# Side-chain changes at a minibinder's interface with EssB/YukC

The target is the Bacillus type VII secretion protein EssB/YukC.

Target sequence, possibly a single domain: MQTDPQYFLFWIHIGQGNSKEALDIARVLGDDRYIFTALVAYRNEIQNDDSLSAEEKQKQLDPIIKEMAKYEEKETTETSTNDSSD

Starting binder: MSKKKKKKKKKEIIILNAEIDILTRILIETDEDIEKAEEEAEKSQDEGEKDNILFYIEILKEEKTGIEKIIESLYKILDEIEEEEKQ

Computed backbone of the complex, before any changes:
């Protein structure tokens, strides 16, 4: 059973728009479901942050997207994502 | 809109739908775990065990609410992508 109070703190951080801090908690807990959830929320926060330039967003998004790919691989590997008609 | 931009948007849609699918499975499991934990709490005769189960249920309810809000935000992003395609 997941009775560690850090699980409550995780959701507090998500609700406050502090998904980076939520991700740190998820890594300490070692819970892949929470890590993925925090990565999704953190990506969305960066994308919606109007104080960041497009360049700053991309720098912050690249490592997040790379890490998310290991969780999403099963869901997307059966779908063709290669359409390189350039 | 260029072919590169259209290809990037198609990939974003696929990834967002995969994220929704993953989170929805977690949500279904969370709902099942709530039901099981509520049954265990009702049967429990040990005050310490019951307190632990009730605390666990509170964590699961927070998880359910948090995941639901994230899924909602993913659907909003999908709607925004569709809106951009109309322009």
């Amino acid at each position: 059973m997941q009775t560690d109070p850090q699980y409550f703190l995780f959701w507090i951080h998500i609700g406050q728009g502090n998904s980076k801090e939520a991700l740190d908690i998820a890594r300490v807990l070692g819970d892949d479901r929470y890590i993925f959830t925090a990565l999704v929320a953190y990506r969305n926060e960066i994308q919606n942050d109007d104080s960041l330039s497009a360049e700053e967003k991309q720098k912050q998004l690249d490592p997040i997207i790379k890490e998310m790919a290991k969780y999403e691989e099963k869901e997307t590997t059966e779908t063709s994502t290669n359409d390189s008609s350039d | 809109m260029s072919k590169k931009k259209k290809k990037k948007k198609k990939k974003e849609i696929i990834i967002l739908n995969a994220e929704i699918d993953i989170l929805t499975r977690i949500l279904i499991e969370t709902d099942e775990d709530i039901e099981k934990a509520e049954e265990e709490a009702e049967k429990s005769q040990d005050e310490g065990e019951k307190d632990n189960i009730l605390f666990y249920i509170e964590i699961l309810k927070e998880e359910k609410t948090g995941i639901e809000k994230i899924i909602e935000s993913l659907y909003k992003i999908l709607d925004e992508i569709e809106e951009e395609e109309k322009q």

Every structure and binding outcome here comes from prediction, and none has been measured.

## Around the target's F8, W11 and F36

Step 1 applies K4F+T30V+E58W to the starting design, our first reference, and is predicted to diminish binding sharply. The binder's W58 lies against target F8, as the glutamate did, so the larger ring finds no new partner. F4 and V30 lose faint contacts with target D86 and R33, and binder K7 lets go of target D83. The reference stays.

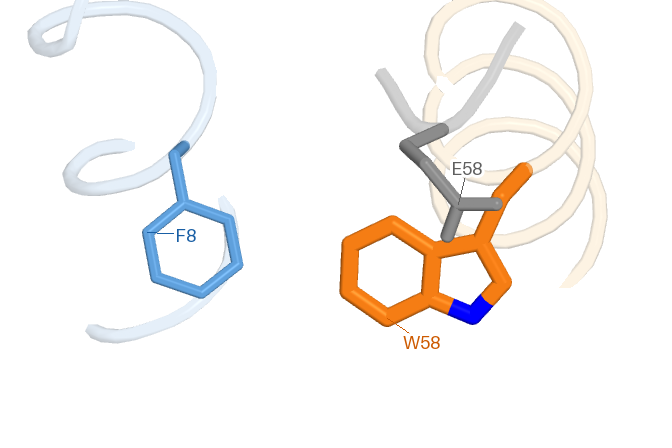
E58W beside target F8, with the old side chain gray, the new one orange and the target blue. Only one of the repeated predictions is pictured each time, with dashes for its possible hydrogen bonds; the text counts only contacts that most of the models share.

In step 2, I22W+E62Y+E63V, the modelled interaction gets weaker. The binder adopts another pose, with position 22 leaving target F36, E72 and E75 for R33 and Y34. Binder Y62 loses the packing against target F8 and W11, and V63 cannot form glutamate's salt bridge to target R33. The changes are dropped.

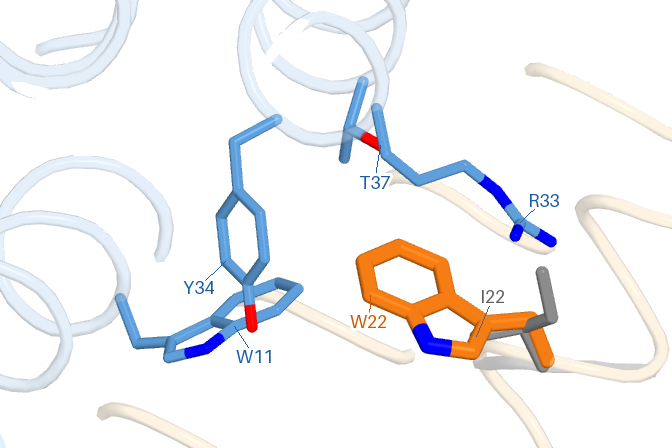
I22W near target W11, R33, Y34 and T37, with the old binder laid onto the new pose.

Step 3, L16R+F55W+I59K, is predicted to be strongly deleterious. No reliable pose emerges, so only the old contacts offer clues. In the reference, binder F55 and I59 together cover target T3, P5, Y7 and F8. A bulkier ring or a charge may fit this largely nonpolar patch poorly.

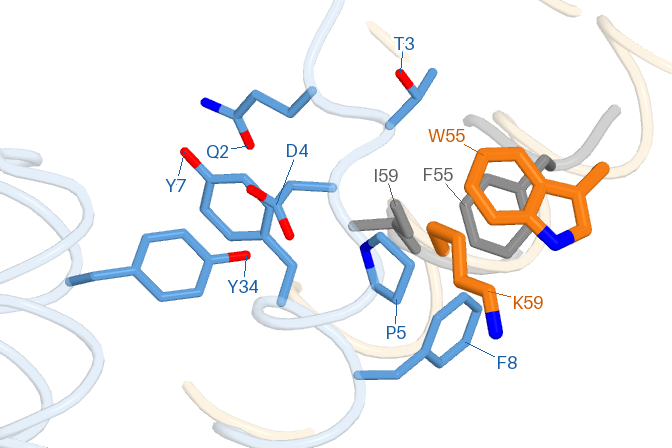
I59K and F55W laid onto the earlier pose, near target T3, P5, Y7 and F8.

With A18K+R25H+I26Y, step 4 is predicted to diminish binding. The salt bridge to target E75 passes from binder position 25 to K18, while position 26 leaves target R33 for Q2 and W11, hydrogen bonding to Q2. These contacts belong to a different pose, so they cannot simply be added to the old interface.

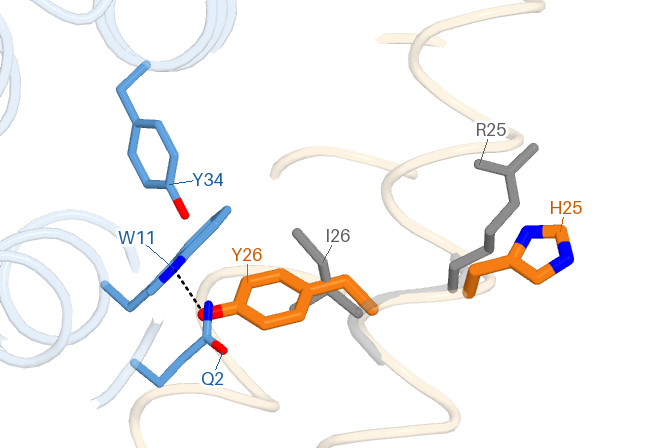
I26Y and R25H with target Q2, W11 and Y34, the old binder overlaid on the new pose.

Step 5 tries R25W+I26E+E58V, and the modelled interaction weakens. In another altered pose, binder W25 offers nothing in place of the salt bridge to target E75, E26 only grazes target W11, and V58 has no lasting hold on target F8. Any of these losses could contribute.

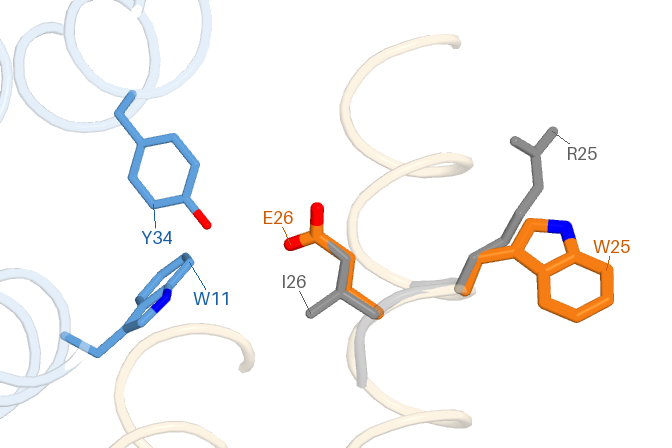
I26E and R25W with target W11 and Y34, the old binder overlaid on the new pose.

K3T+E19Y+E63F, in step 6, is predicted to diminish binding greatly. Binder E19 and E63 formed salt bridges with target R43 and R33, respectively. Their aromatic replacements retain only packing, against target F36 and W11, and the binder docks differently. The charge pairs may help set the starting orientation.

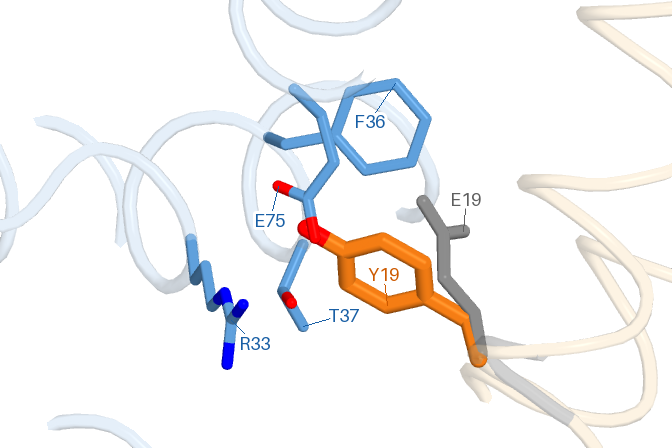
E19Y among target R33, F36, T37 and E75, with the old binder laid onto the new pose.

Step 7 introduces L16Y+I22F+G66K and is predicted to be highly deleterious. The complex has no dependable arrangement. In the reference, binder I22 rests against target F36, E72 and E75, and G66 lies just by target W11. All three changes add bulk, so crowding is plausible, though unproven.

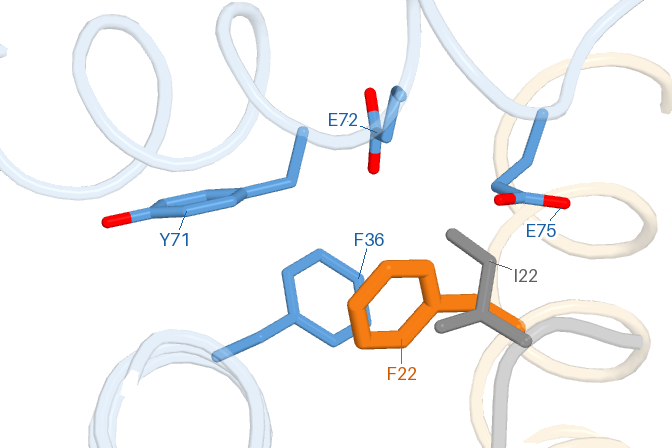
I22F beside target F36, Y71, E72 and E75.

After I15L+L23R+S73E in step 8, the modelled interaction gets much weaker. The binder cannot be placed with confidence. Its L23 had rested on target F36 and its S73 had hydrogen bonded to target N44, and long charged side chains may be poor substitutes at these sites.

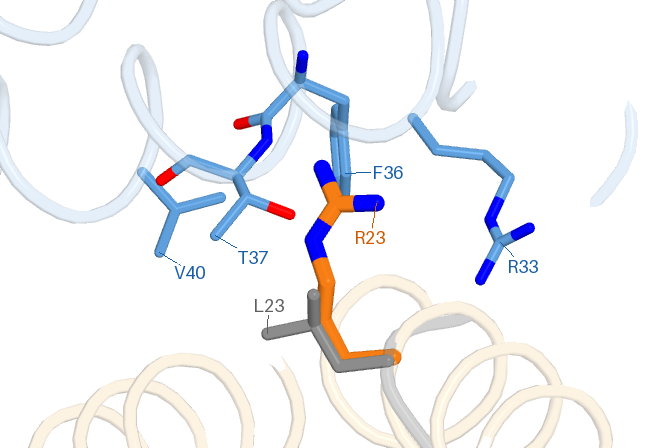
L23R laid onto the earlier pose, near target R33, F36, T37 and V40.

## Facing the target's W11, R33 and Y34

Step 9, K7H+F55Q+E63M, is predicted to be deleterious. Binder M63 lies against target W11, R33 and Y34 without glutamate's salt bridge or hydrogen bond, although binder D33 now pairs with target R33. Q55 only brushes target T3 and F8, and H7 loses target D83. The starting design remains the reference.

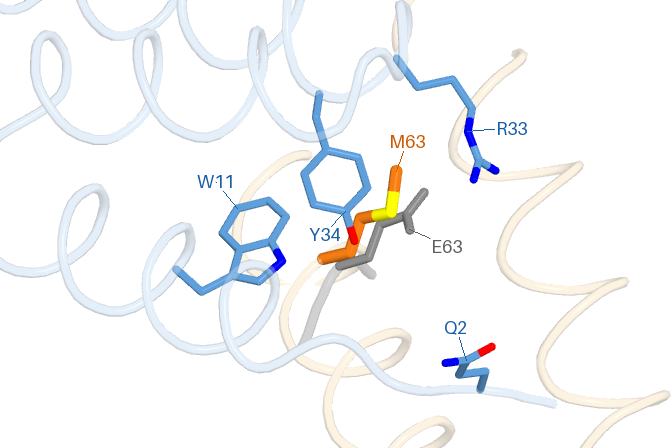
E63M beside target Q2, W11, R33 and Y34.

Step 10, E58A+E63K+S73T, is predicted to boost binding. Binder K63 keeps the packing on target W11, a ring that suits lysine's long chain and positive charge, but gives up the polar links to target R33 and Y34. Those links therefore appear dispensable, which cautions against blaming earlier outcomes on their loss alone.

Meanwhile, binder A58 largely withdraws from target F8, T73 packs against target N44 where serine hydrogen bonded, and binder I70 gains contact with target A41. No single change can be credited, and all three enter the new reference.

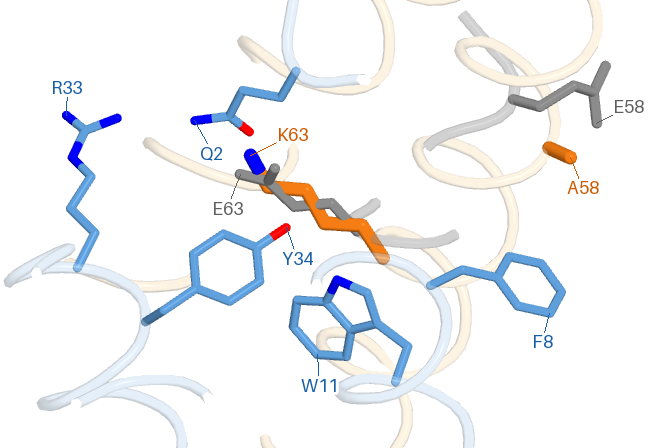
E63K and E58A with target Q2, F8, W11, R33 and Y34.

## Along the target helix bearing V40 and R43

E19D+N52E+E85L makes the modelled interaction far weaker in step 11. Binder D19 keeps its charge but pairs with target R33 instead of R43, in a different pose. Aspartate is one carbon shorter than glutamate, so reach may matter as well as charge. Neither E52 nor L85 of the binder touches the target steadily.

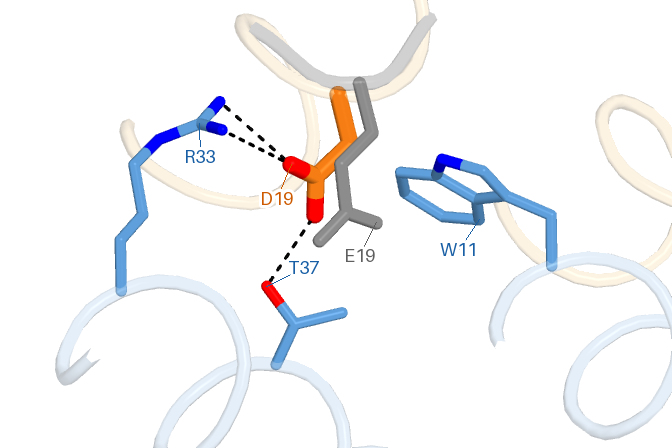
E19D near target W11, R33 and T37, with the old binder laid onto the new pose.

Step 12 brings E49R+I67V+L74G, predicted to be severely deleterious. No trustworthy pose results. The changes trim binder I67, which meets target W11, and remove the side chain of L74, which meets target V40. Glycine also tends to destabilize helices, so both packing and fold may suffer.

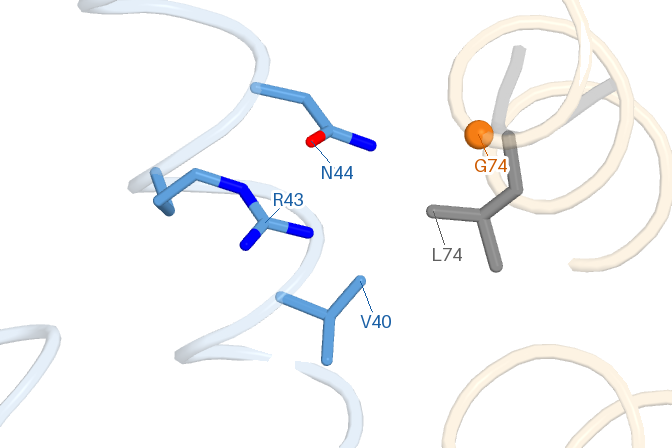
L74G opposite target V40, R43 and N44.

In step 13, E29K+F55V+L74A is predicted to diminish binding steeply. The pose is again uncertain. Binder K29 reverses a charge that paired with target R33, V55 removes the ring that covered target T3 and P5, and A74 offers less surface to target V40. Each is a plausible cost, and the reference is unchanged.

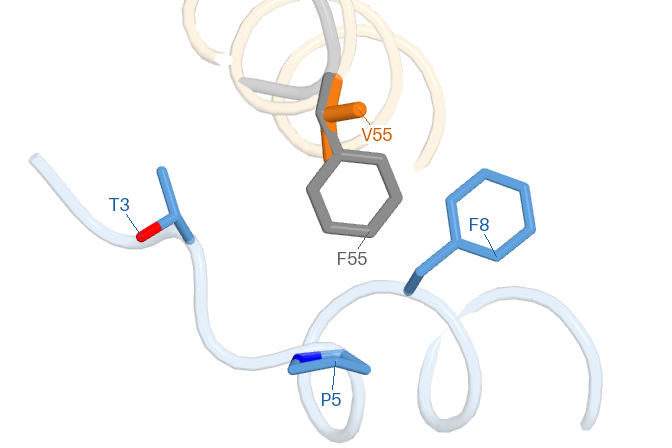
F55V laid onto the earlier pose, beside target T3, P5 and F8.

## From the target's Y7 and F8 across to T37

Step 14 combines L23F+I59T+E62A and is predicted to be beneficial. Binder L23 only skimmed target T37 in the reference, whereas F23 settles against both T37 and V40. The smaller T59 retains target Y7 and F8, and position 62, now alanine, keeps target F8 while exchanging W11 for I12. A larger residue at one site and smaller ones elsewhere may let the helices seat better.

Binder T73 also gains a hydrogen bond to target N44, and K76 reaches target N48, while binder I22, R25 and I26 lose target F36, E75 and R33, respectively. The three changes are carried forward together as the new reference.

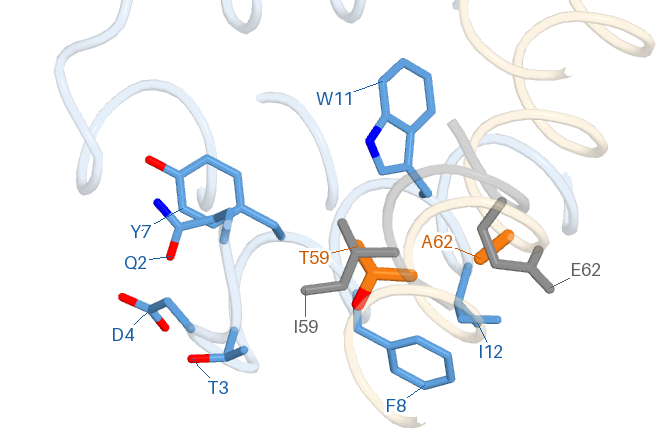
I59T and E62A with target T3, Y7, F8, W11 and I12.

With I53K+T59D+I77R in step 15, the modelled interaction becomes much weaker. Binder K53 loses target M1, D59 keeps target F8 but loses Y7, and R77 scarcely reaches target Q47, where isoleucine lay against both N44 and Q47. Even the unchanged binder F55 comes off target T3, P5 and F8. These packing sites seem to prefer uncharged side chains.

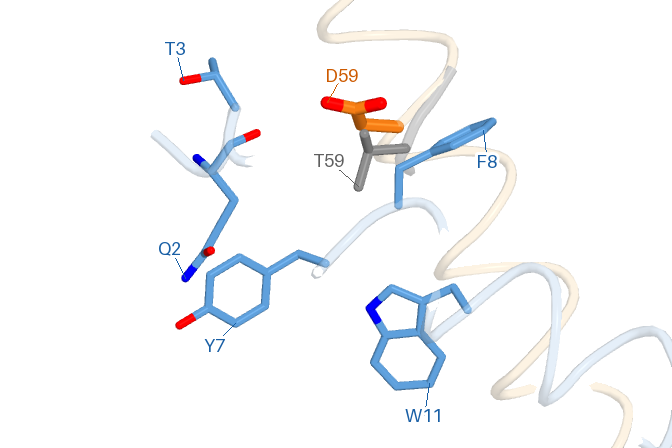
T59D near target Q2, T3, Y7, F8 and W11.

Step 16, F23Q+I67T+K69H, is predicted to diminish binding markedly. The polar Q23 and T67 make only glancing contacts where their predecessors covered target T37, V40 and W11. Binder H69 gains packing on target I14, but the pose shifts, binder E19 switches from target R43 to R33, and the hydrogen bond to target N44 disappears. Lost hydrophobic surface is a likely cause.

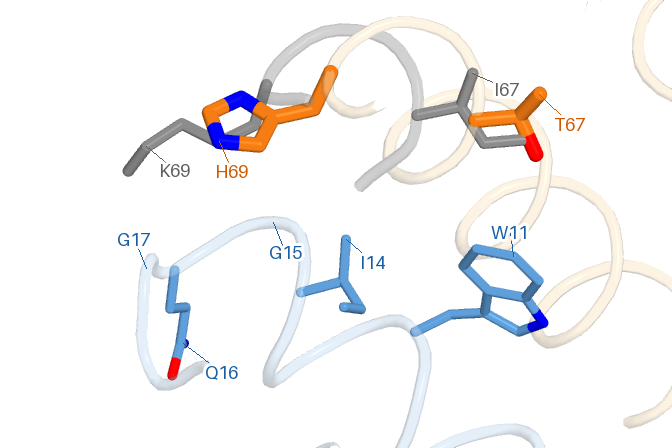
K69H and I67T beside target W11, I14, G15, Q16 and G17.

For step 17, E19H+A62T+L74F is predicted to be strongly deleterious. Binder H19 lies against target R33, without the salt bridge to R43, and T62 meets target I12 and G15 but no longer F8. In the shifted pose, binder F74 covers target T37 and V40 while F23 loses V40, suggesting that the rings compete. The changes are not kept.

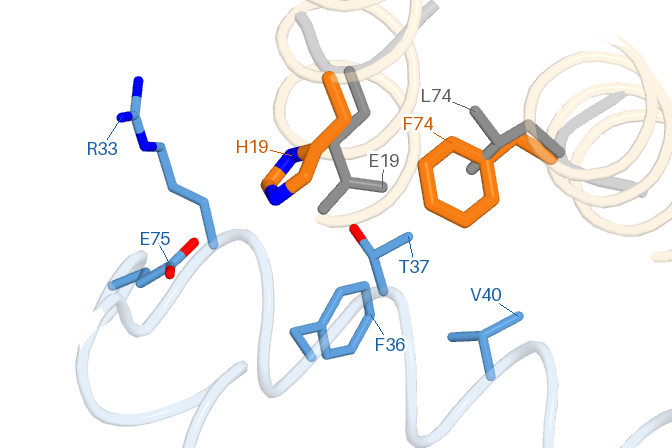
E19H and L74F with target R33, F36, T37 and V40, the old binder overlaid on the new pose.

## The whole interface

The best design is the reference from step 14, carrying L23F+E58A+I59T+E62A+E63K+S73T. Its modelled interaction is far stronger than the starting design's, and its interface is predicted with confidence.

Final binder: MSKKKKKKKKKEIIILNAEIDIFTRILIETDEDIEKAEEEAEKSQDEGEKDNILFYIATLKAKKTGIEKIIETLYKILDEIEEEEKQ

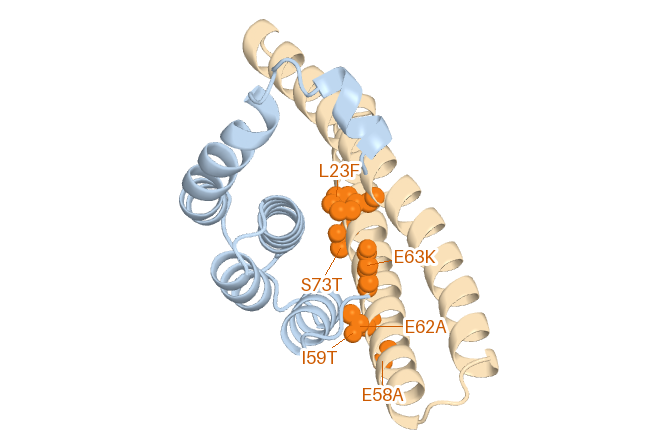
The final complex, with the target pale blue, the binder pale orange and side chains that differ from the start as orange spheres.

The predictions favor a binder whose second helix does most of the packing. Its I53, F55 and Y56 supply hydrophobic and aromatic surface for the target's N-terminal stretch, from M1 to F8. Small, uncharged side chains, T59 and A62, suit the surroundings of target F8, while K63 and I67 lie against target W11. Farther along, binder I70 meets target I14 and A41, T73 hydrogen bonds to target N44, and K76 and I77 cover target N44, Q47 and N48.

On the first helix, the predictions favor a glutamate at 19 to reach target R43 and a large nonpolar residue at 23 against target T37 and V40.

They disfavor replacing binder E19 or F55, placing charge at 23, 53, 59, 73 or 77, shrinking I67, and making L74 much smaller or aromatic. Because every change comes with two others, these preferences are inferences from combinations, firmest where several steps agree, as at positions 19 and 55.